The target is a YppE family protein from Peribacillus tepidiphilus.

Target sequence: MDYENVRSATNDLIRLNNRCNEIFEETRRNDKEPDFYQQVKPFADEVQGTSEKWLELMGNWIKKENPRYIHLIQCIQTVENLNMIAVQAFYPKTSYNRFKSHYQSVDFQLKNILKHVSDCVHGN

Starting minibinder sequence: SALRIFRRFFREIREAGNYKEAHALLYVLVRLILRLRPRDERQSRILREAKEAFSRFMERHPNASFDSEEAKEELRRLLDDIERMIVEFLSR

Here is the predicted structure of the unmutated complex.
Amino acid sequence: MDYENVRSATNDLIRLNNRCNEIFEETRRNDKEPDFYQQVKPFADEVQGTSEKWLELMGNWIKKENPRYIHLIQCIQTVENLNMIAVQAFYPKTSYNRFKSHYQSVDFQLKNILKHVSDCVHGN
Amino acid sequence: SALRIFRRFFREIREAGNYKEAHALLYVLVRLILRLRPRDERQSRILREAKEAFSRFMERHPNASFDSEEAKEELRRLLDDIERMIVEFLSR
């Protein structure tokens, strides 16, 4: 049960990170300034709420399973990056290379965590 | 450690290309700071002071008012104050 919740929440963050990249590409193509209350805030709130739940789940799972290759600081840094790019994706002047680097780092970390969570659960 | 976690937000807000981006990043930073878990009354007081500072700033600078040099300077002062509070929060 804990494993399914962690796996599901990790996939939710992967989906939100992919959505950040989609928003970024749309923003650059359209070159339109966003409406903060109609566009930025609702998405930022979704990302923050979802990442908060994920971080709680990861904290509990790490405490219980003491995994060798997953550390809470990695999870915290991933959440920080995701919350930052969730906002920056809406603004046309955001650096392309810097955004893509953060997006790719978040994607890599989440997929790596998902893999290790699945490995630890194997045989339950 | 924990200060490193917020360091990128402070930098990105200070370096943002326009005040609306800075405001949006500040919104997220505030919410992250308010999720810190105080362990004693000193830390609780620091978070209350940070919350009050954000509230006063937002009252003086509704969404559309960040475009003056005065507003930018007040934002810089707020960021300096908040960074100081976080350092104090994390100190022993």

All structures here are predicted, and every outcome comes from a model's scoring of the interface, with no experiment to confirm it.

The first variant makes two replacements in the starting binder, E12P + E21D. Glu12, in the first helix, lies against target Met84, hydrogen-bonds to Gln88 and forms a salt bridge with Arg98. Binder Glu21, in the second helix, rests on target Tyr91. The variant is far inferior by the score, so the starting design remains the current lead. No reliable binding pose emerges, and the effects of a helix-disrupting proline and a shorter acid cannot be separated.

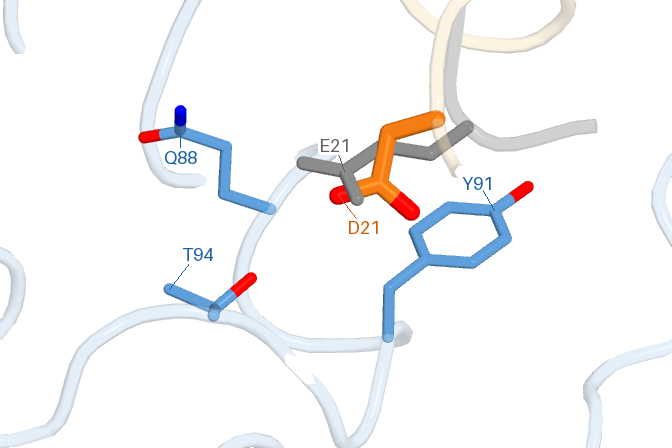
E21D overlaid on the lead's pose, with the old side chain gray, the new one orange, and target Gln88, Tyr91 and Thr94 blue. Each close-up shows one of several predicted models, with close polar atoms joined by dashes; some don't hold up in repeat predictions, and the text doesn't count them.

E21W alone puts tryptophan in place of the glutamate resting on target Tyr91. By the score, this is far inferior to the current lead. The model cannot place the binder with confidence, perhaps because the large ring does not fit beside that tyrosine.

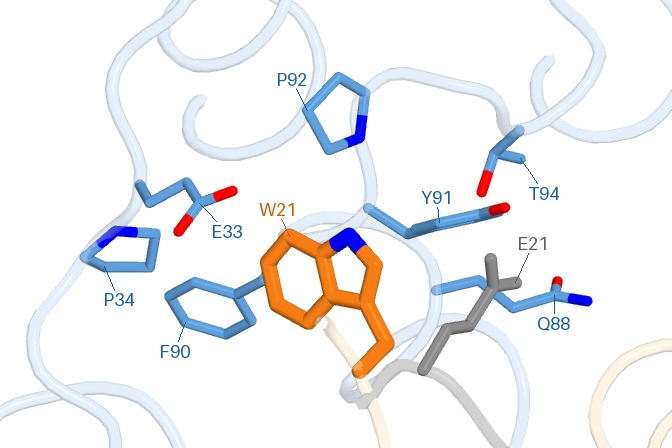
E21W near target Glu33, Tyr91 and Thr94.

L25R replaces a second-helix leucine that sits against target Met84, Val87 and Gln88. The result is inferior by the score. Arg25 keeps only the Gln88 contact, and binder Glu12 loses its salt bridge to target Arg98. A charged side chain probably suits this largely nonpolar patch poorly.

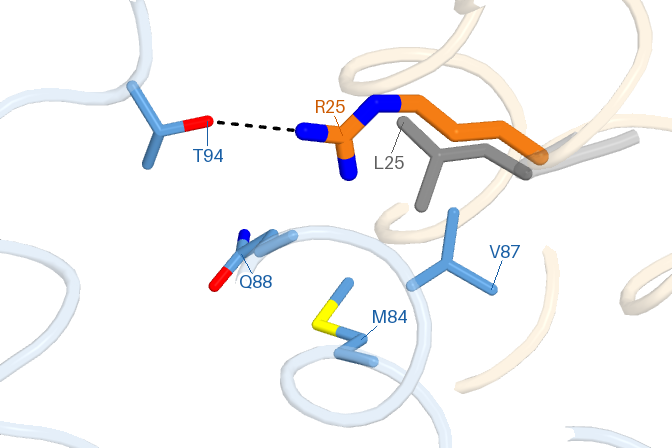
L25R facing target Met84, Val87 and Gln88.

F9Y adds a hydroxyl to a first-helix ring that touches target Glu80, Asn83 and Met84. It scores about level with the current lead and is not kept. Tyr9 stays against Met84 and hydrogen-bonds to its backbone, which may offset losing the other contacts.

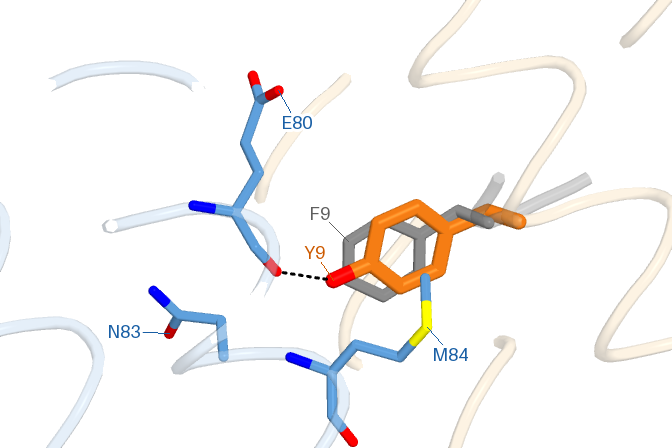
F9Y beside target Glu80, Asn83 and Met84.

E12P + K20M replaces the glutamate that engages target Met84, Gln88 and Arg98, along with a second-helix lysine salt-bridged to target Glu33. The score rates the pair inferior. Pro12 retains only Met84, while Met20 lies against target Pro34 and Tyr91 and bonds to the latter through its backbone. Losing the polar links of Glu12 is a plausible cost, though neither replacement is tested alone.

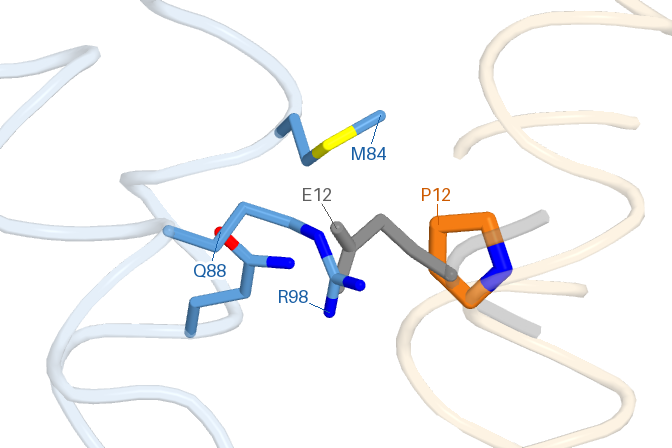
E12P with target Met84, Gln88 and Arg98.

L25A trims the leucine covering target Met84, Val87 and Gln88 to a methyl group. This variant is far inferior by the score and yields no dependable pose. Together with L25R, it suggests that the position needs a sizeable hydrophobic side chain.

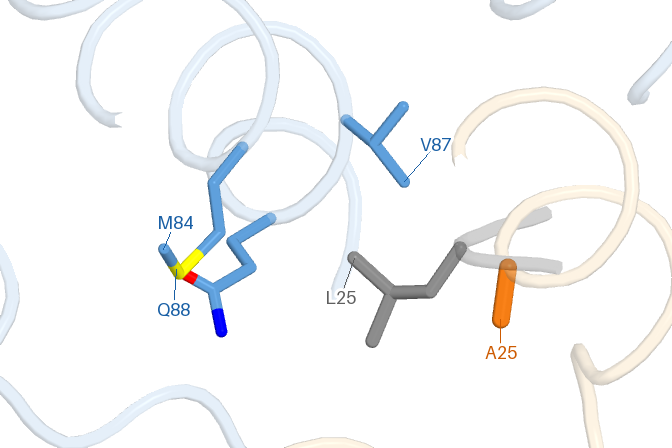
L25A overlaid on the lead's pose, near target Met84, Val87 and Gln88.

A24I enlarges a second-helix alanine nestled among target Phe36, Val87 and Tyr91. It proves far inferior by the score, and the binder's placement becomes uncertain. The space is probably too tight for a branched side chain, however hydrophobic.

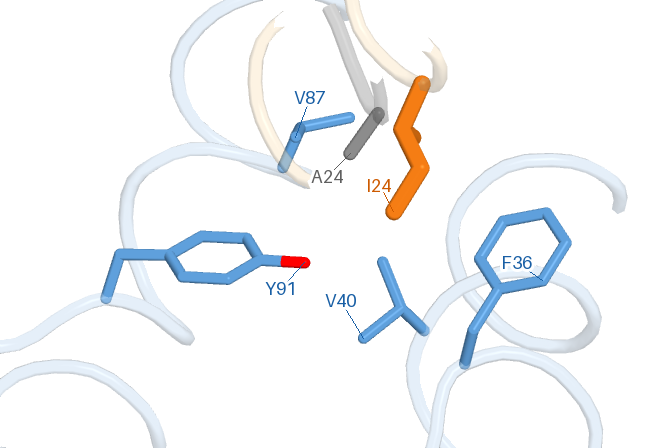
A24I among target Phe36, Val40, Val87 and Tyr91.

V28A shrinks the valine one helical turn farther along, which presses against target Asn83 and Val87. The variant is far superior by the score and becomes the current lead. Ala28 only grazes those residues, so added contact at this position does not explain the gain. Less bulk may let the helix settle more comfortably, and alanine also favors helical structure more than valine does.

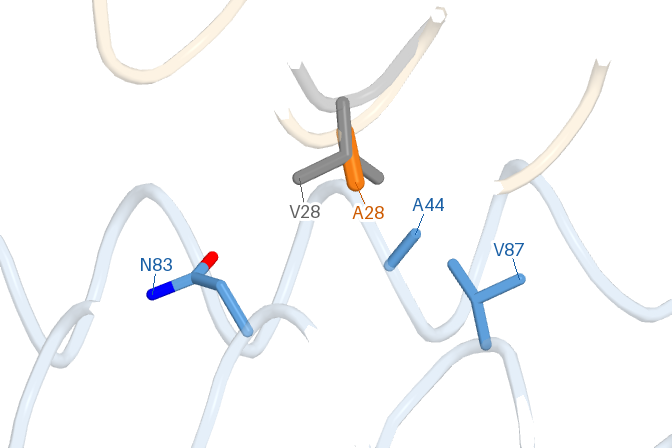
V28A opposite target Ala44, Asn83 and Val87.

On that background, H23R + A24S changes second-helix neighbors: His23 touches target Phe36, and Ala24 touches target Phe36 and Tyr91. Superior by the score, this variant takes over as the current lead. Ser24 keeps both aromatic contacts and adds a hydrogen bond to Tyr91, while Arg23 only brushes target Phe36 and Tyr37. Elsewhere, binder Phe6 replaces Ile5 against target Glu80. Serine may supply a bond while staying small enough to fit, but the gain belongs to the pair.

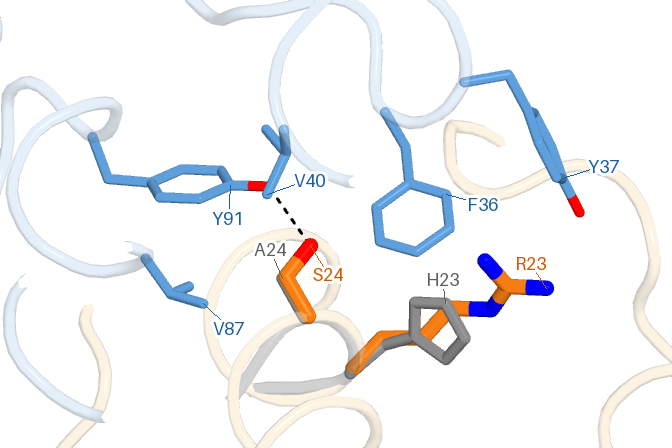
H23R + A24S with target Phe36, Tyr37, Val87 and Tyr91.

F9M exchanges the ring now lying on target Asn83 and Met84 for a flexible chain. By the score, it is inferior to the current lead. Met9 turns to target Glu80, touching it and making a backbone hydrogen bond, while binder Phe6 loses its contact there. Given the neutral result for F9Y, an aromatic ring seems better at covering target Met84.

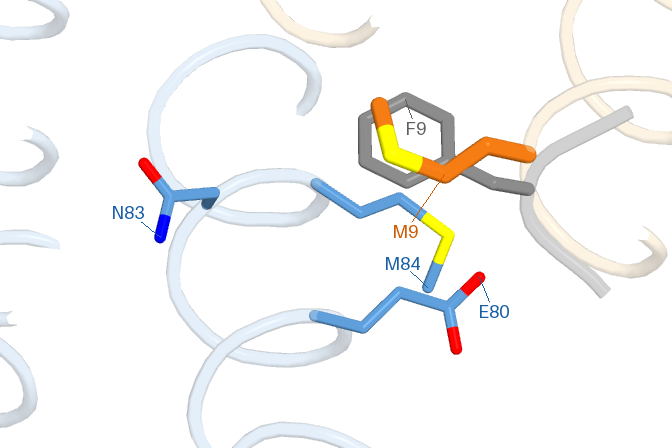
F9M near target Glu80, Asn83 and Met84.

R31N replaces a second-helix arginine that forms a salt bridge with target Asp45 and both touches and hydrogen-bonds to Gln48. The outcome is far inferior by the score, with no trustworthy pose. Asparagine is neutral and probably too short to maintain these links.

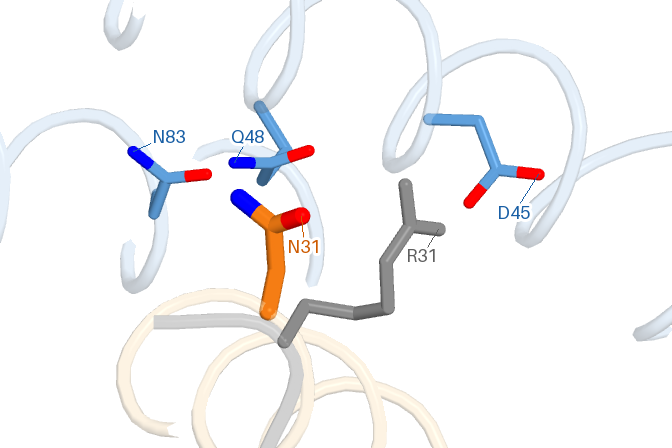
R31N overlaid on the lead's pose, with target Asp45, Gln48 and Asn83.

K20W substitutes the lysine that pairs with target Glu33 and, in the current lead, hydrogen-bonds to the backbone of target Pro34. The score marks it far inferior. Trp20 makes only glancing contact with target Glu33 and Tyr91, suggesting that its rigid bulk finds no good seat here.

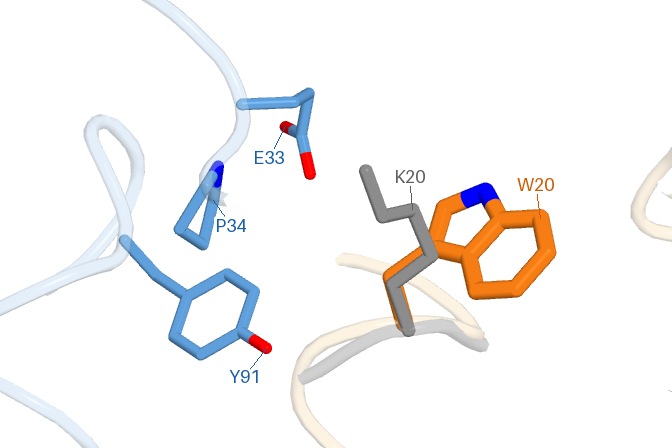
K20W beside target Glu33, Pro34 and Tyr91.

L32F enlarges a second-helix leucine resting on target Asn83. This replacement is far inferior by the score. Phe32 meets target Val79 instead, while binder Phe6 and Arg8 lose contact with target Glu80 and Met84, respectively. The ring may disturb how the neighboring helix sits.

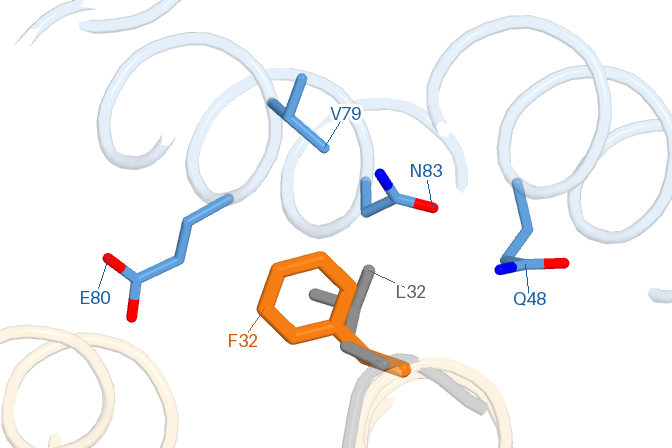
L32F near target Val79, Glu80 and Asn83.

F6Y + R35S alters a loop phenylalanine touching target Glu80 and a second-helix arginine that lies against target Glu52 in a salt bridge. The combination is far inferior by the score. The binder shifts position, with Tyr6 making no lasting contact and Ser35 meeting target Lys41. Binder Lys20 and Glu21 also lose their respective holds on target Glu33 and Tyr91. The Arg35 salt bridge may help align the helix, although either replacement could be responsible.

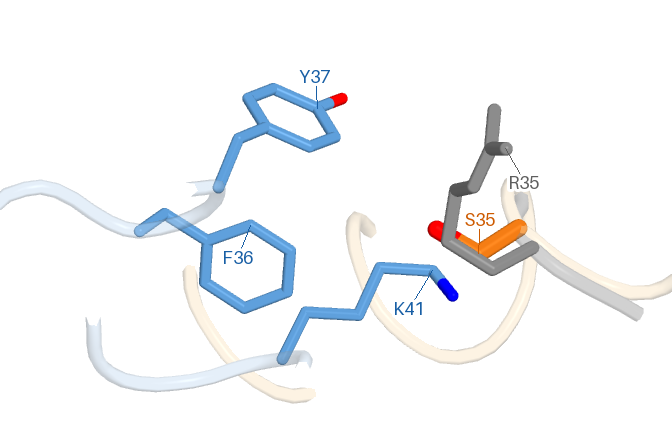
R35S with the lead overlaid on the variant's pose, near target Phe36, Tyr37 and Lys41.

L32T puts a shorter, polar residue in place of the leucine on target Asn83. It comes out far inferior by the score. Thr32 has no consistent target contact. Since phenylalanine also fares poorly, leucine's reach and shape appear to matter.

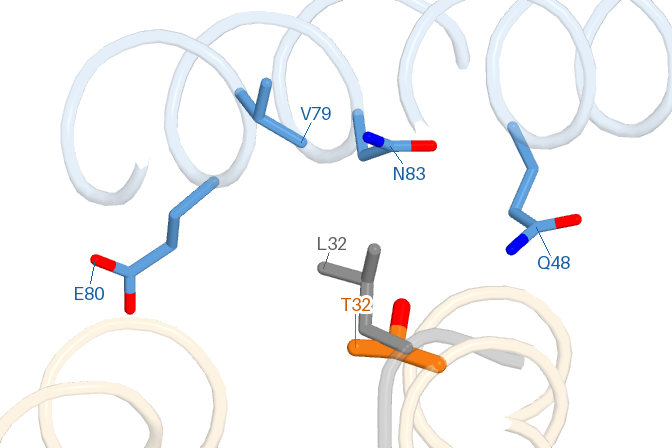
L32T with target Gln48, Val79 and Asn83.

K20G + E73A removes the lysine side chain linked to target Glu33 and Pro34, and trims a fourth-helix glutamate with no regular target contact. The score is essentially unchanged, and the current lead stays. Gly20 makes a backbone hydrogen bond to target Tyr91, while Ala73 remains unengaged. The Lys20 salt bridge therefore looks dispensable here, which points to bulk as the likelier problem with K20W.

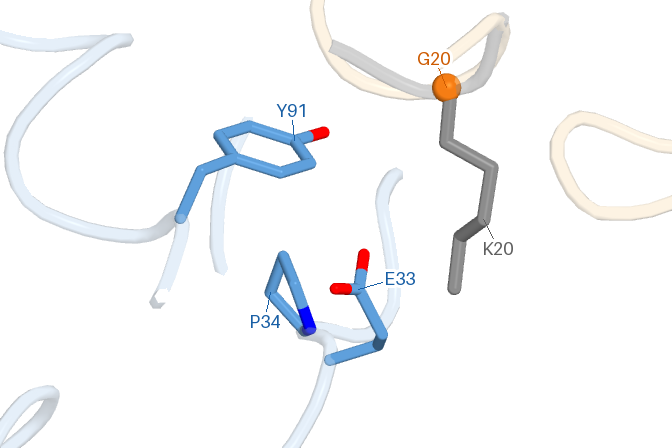
K20G near target Glu33, Pro34 and Tyr91.

R37K changes a loop arginine that only skims target Glu56. The variant is comparable by the score and is not adopted. Lys37 forms no persistent contact, consistent with a peripheral position that contributes little.

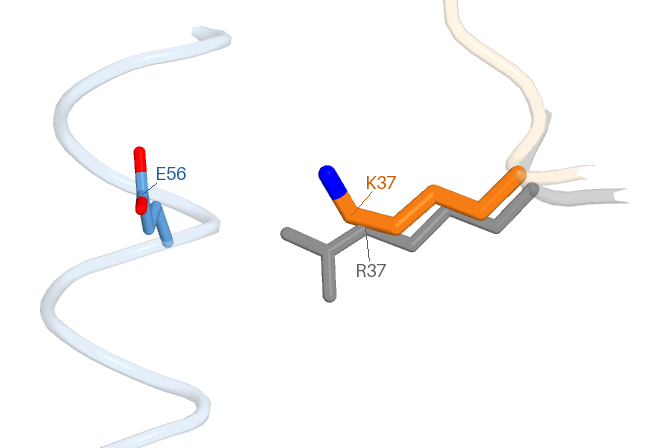
R37K beside target Glu56.

F9Y + L25I modifies the ring on target Asn83 and Met84 and the leucine on target Met84, Val87 and Gln88. By the score, the pair is far inferior. Both new residues keep only Met84, and binder Leu32 loses target Asn83. Isoleucine's branching near the backbone is the likelier cause, though F9Y was neutral on an earlier lead and is untested alone on this one.

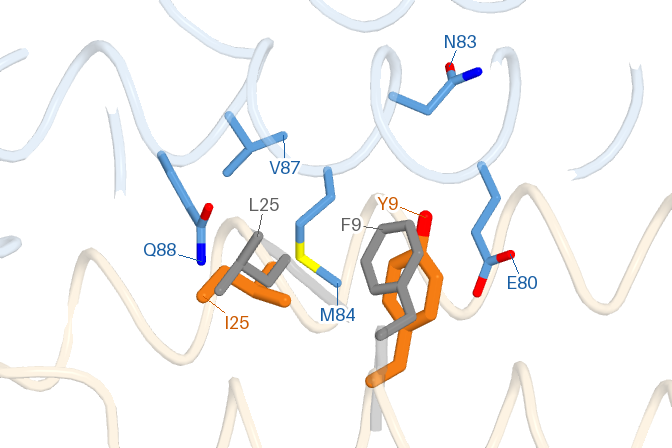
F9Y + L25I facing target Asn83, Met84, Val87 and Gln88.

The best design overall carries H23R + A24S + V28A. It is far superior to the start by the score, and its interface is predicted with confidence.

Final sequence: SALRIFRRFFREIREAGNYKEARSLLYALVRLILRLRPRDERQSRILREAKEAFSRFMERHPNASFDSEEAKEELRRLLDDIERMIVEFLSR

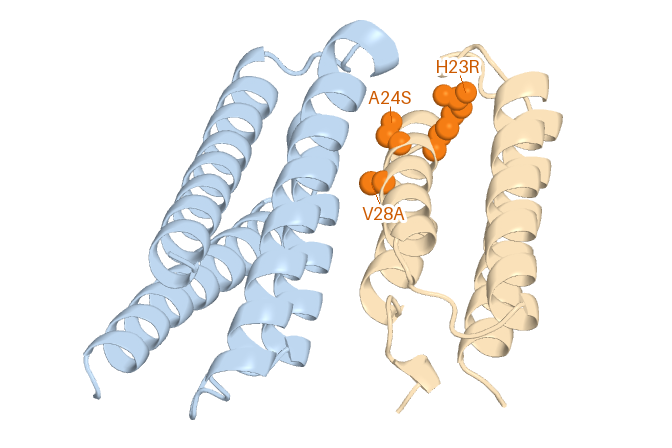
The final complex, with the target pale blue, the binder pale orange, and the side chains from H23R + A24S + V28A as orange spheres.

For this target, the predictions favor a closely fitted hydrophobic center: binder Leu25 over target Met84, Val87 and Gln88, an aromatic ring at binder position 9 over target Met84, and binder Leu32 against target Asn83. Binder positions 24 and 28 do best when small. Alanine at 28 gives the only gain traced to a single replacement, and serine at 24, introduced with Arg23, hydrogen-bonds to target Tyr91.

Around this center, the predictions favor long charged side chains, most clearly binder Arg31 against target Asp45 and Gln48. Binder Glu12 with target Arg98, and binder Arg35 with target Glu52, also look worth keeping, though that evidence comes from paired replacements. The modelled interface further includes binder Glu21 on target Tyr91 and Thr94, and binder Tyr27, never varied, on target Phe36, Lys41 and Asp45. In the binder, the predictions disfavor tryptophan at 20 or 21, branched bulk at 24 or 28, a short neutral residue at 31, and probably proline at 12, as well as changes to the size or shape of the leucines at 25 and 32.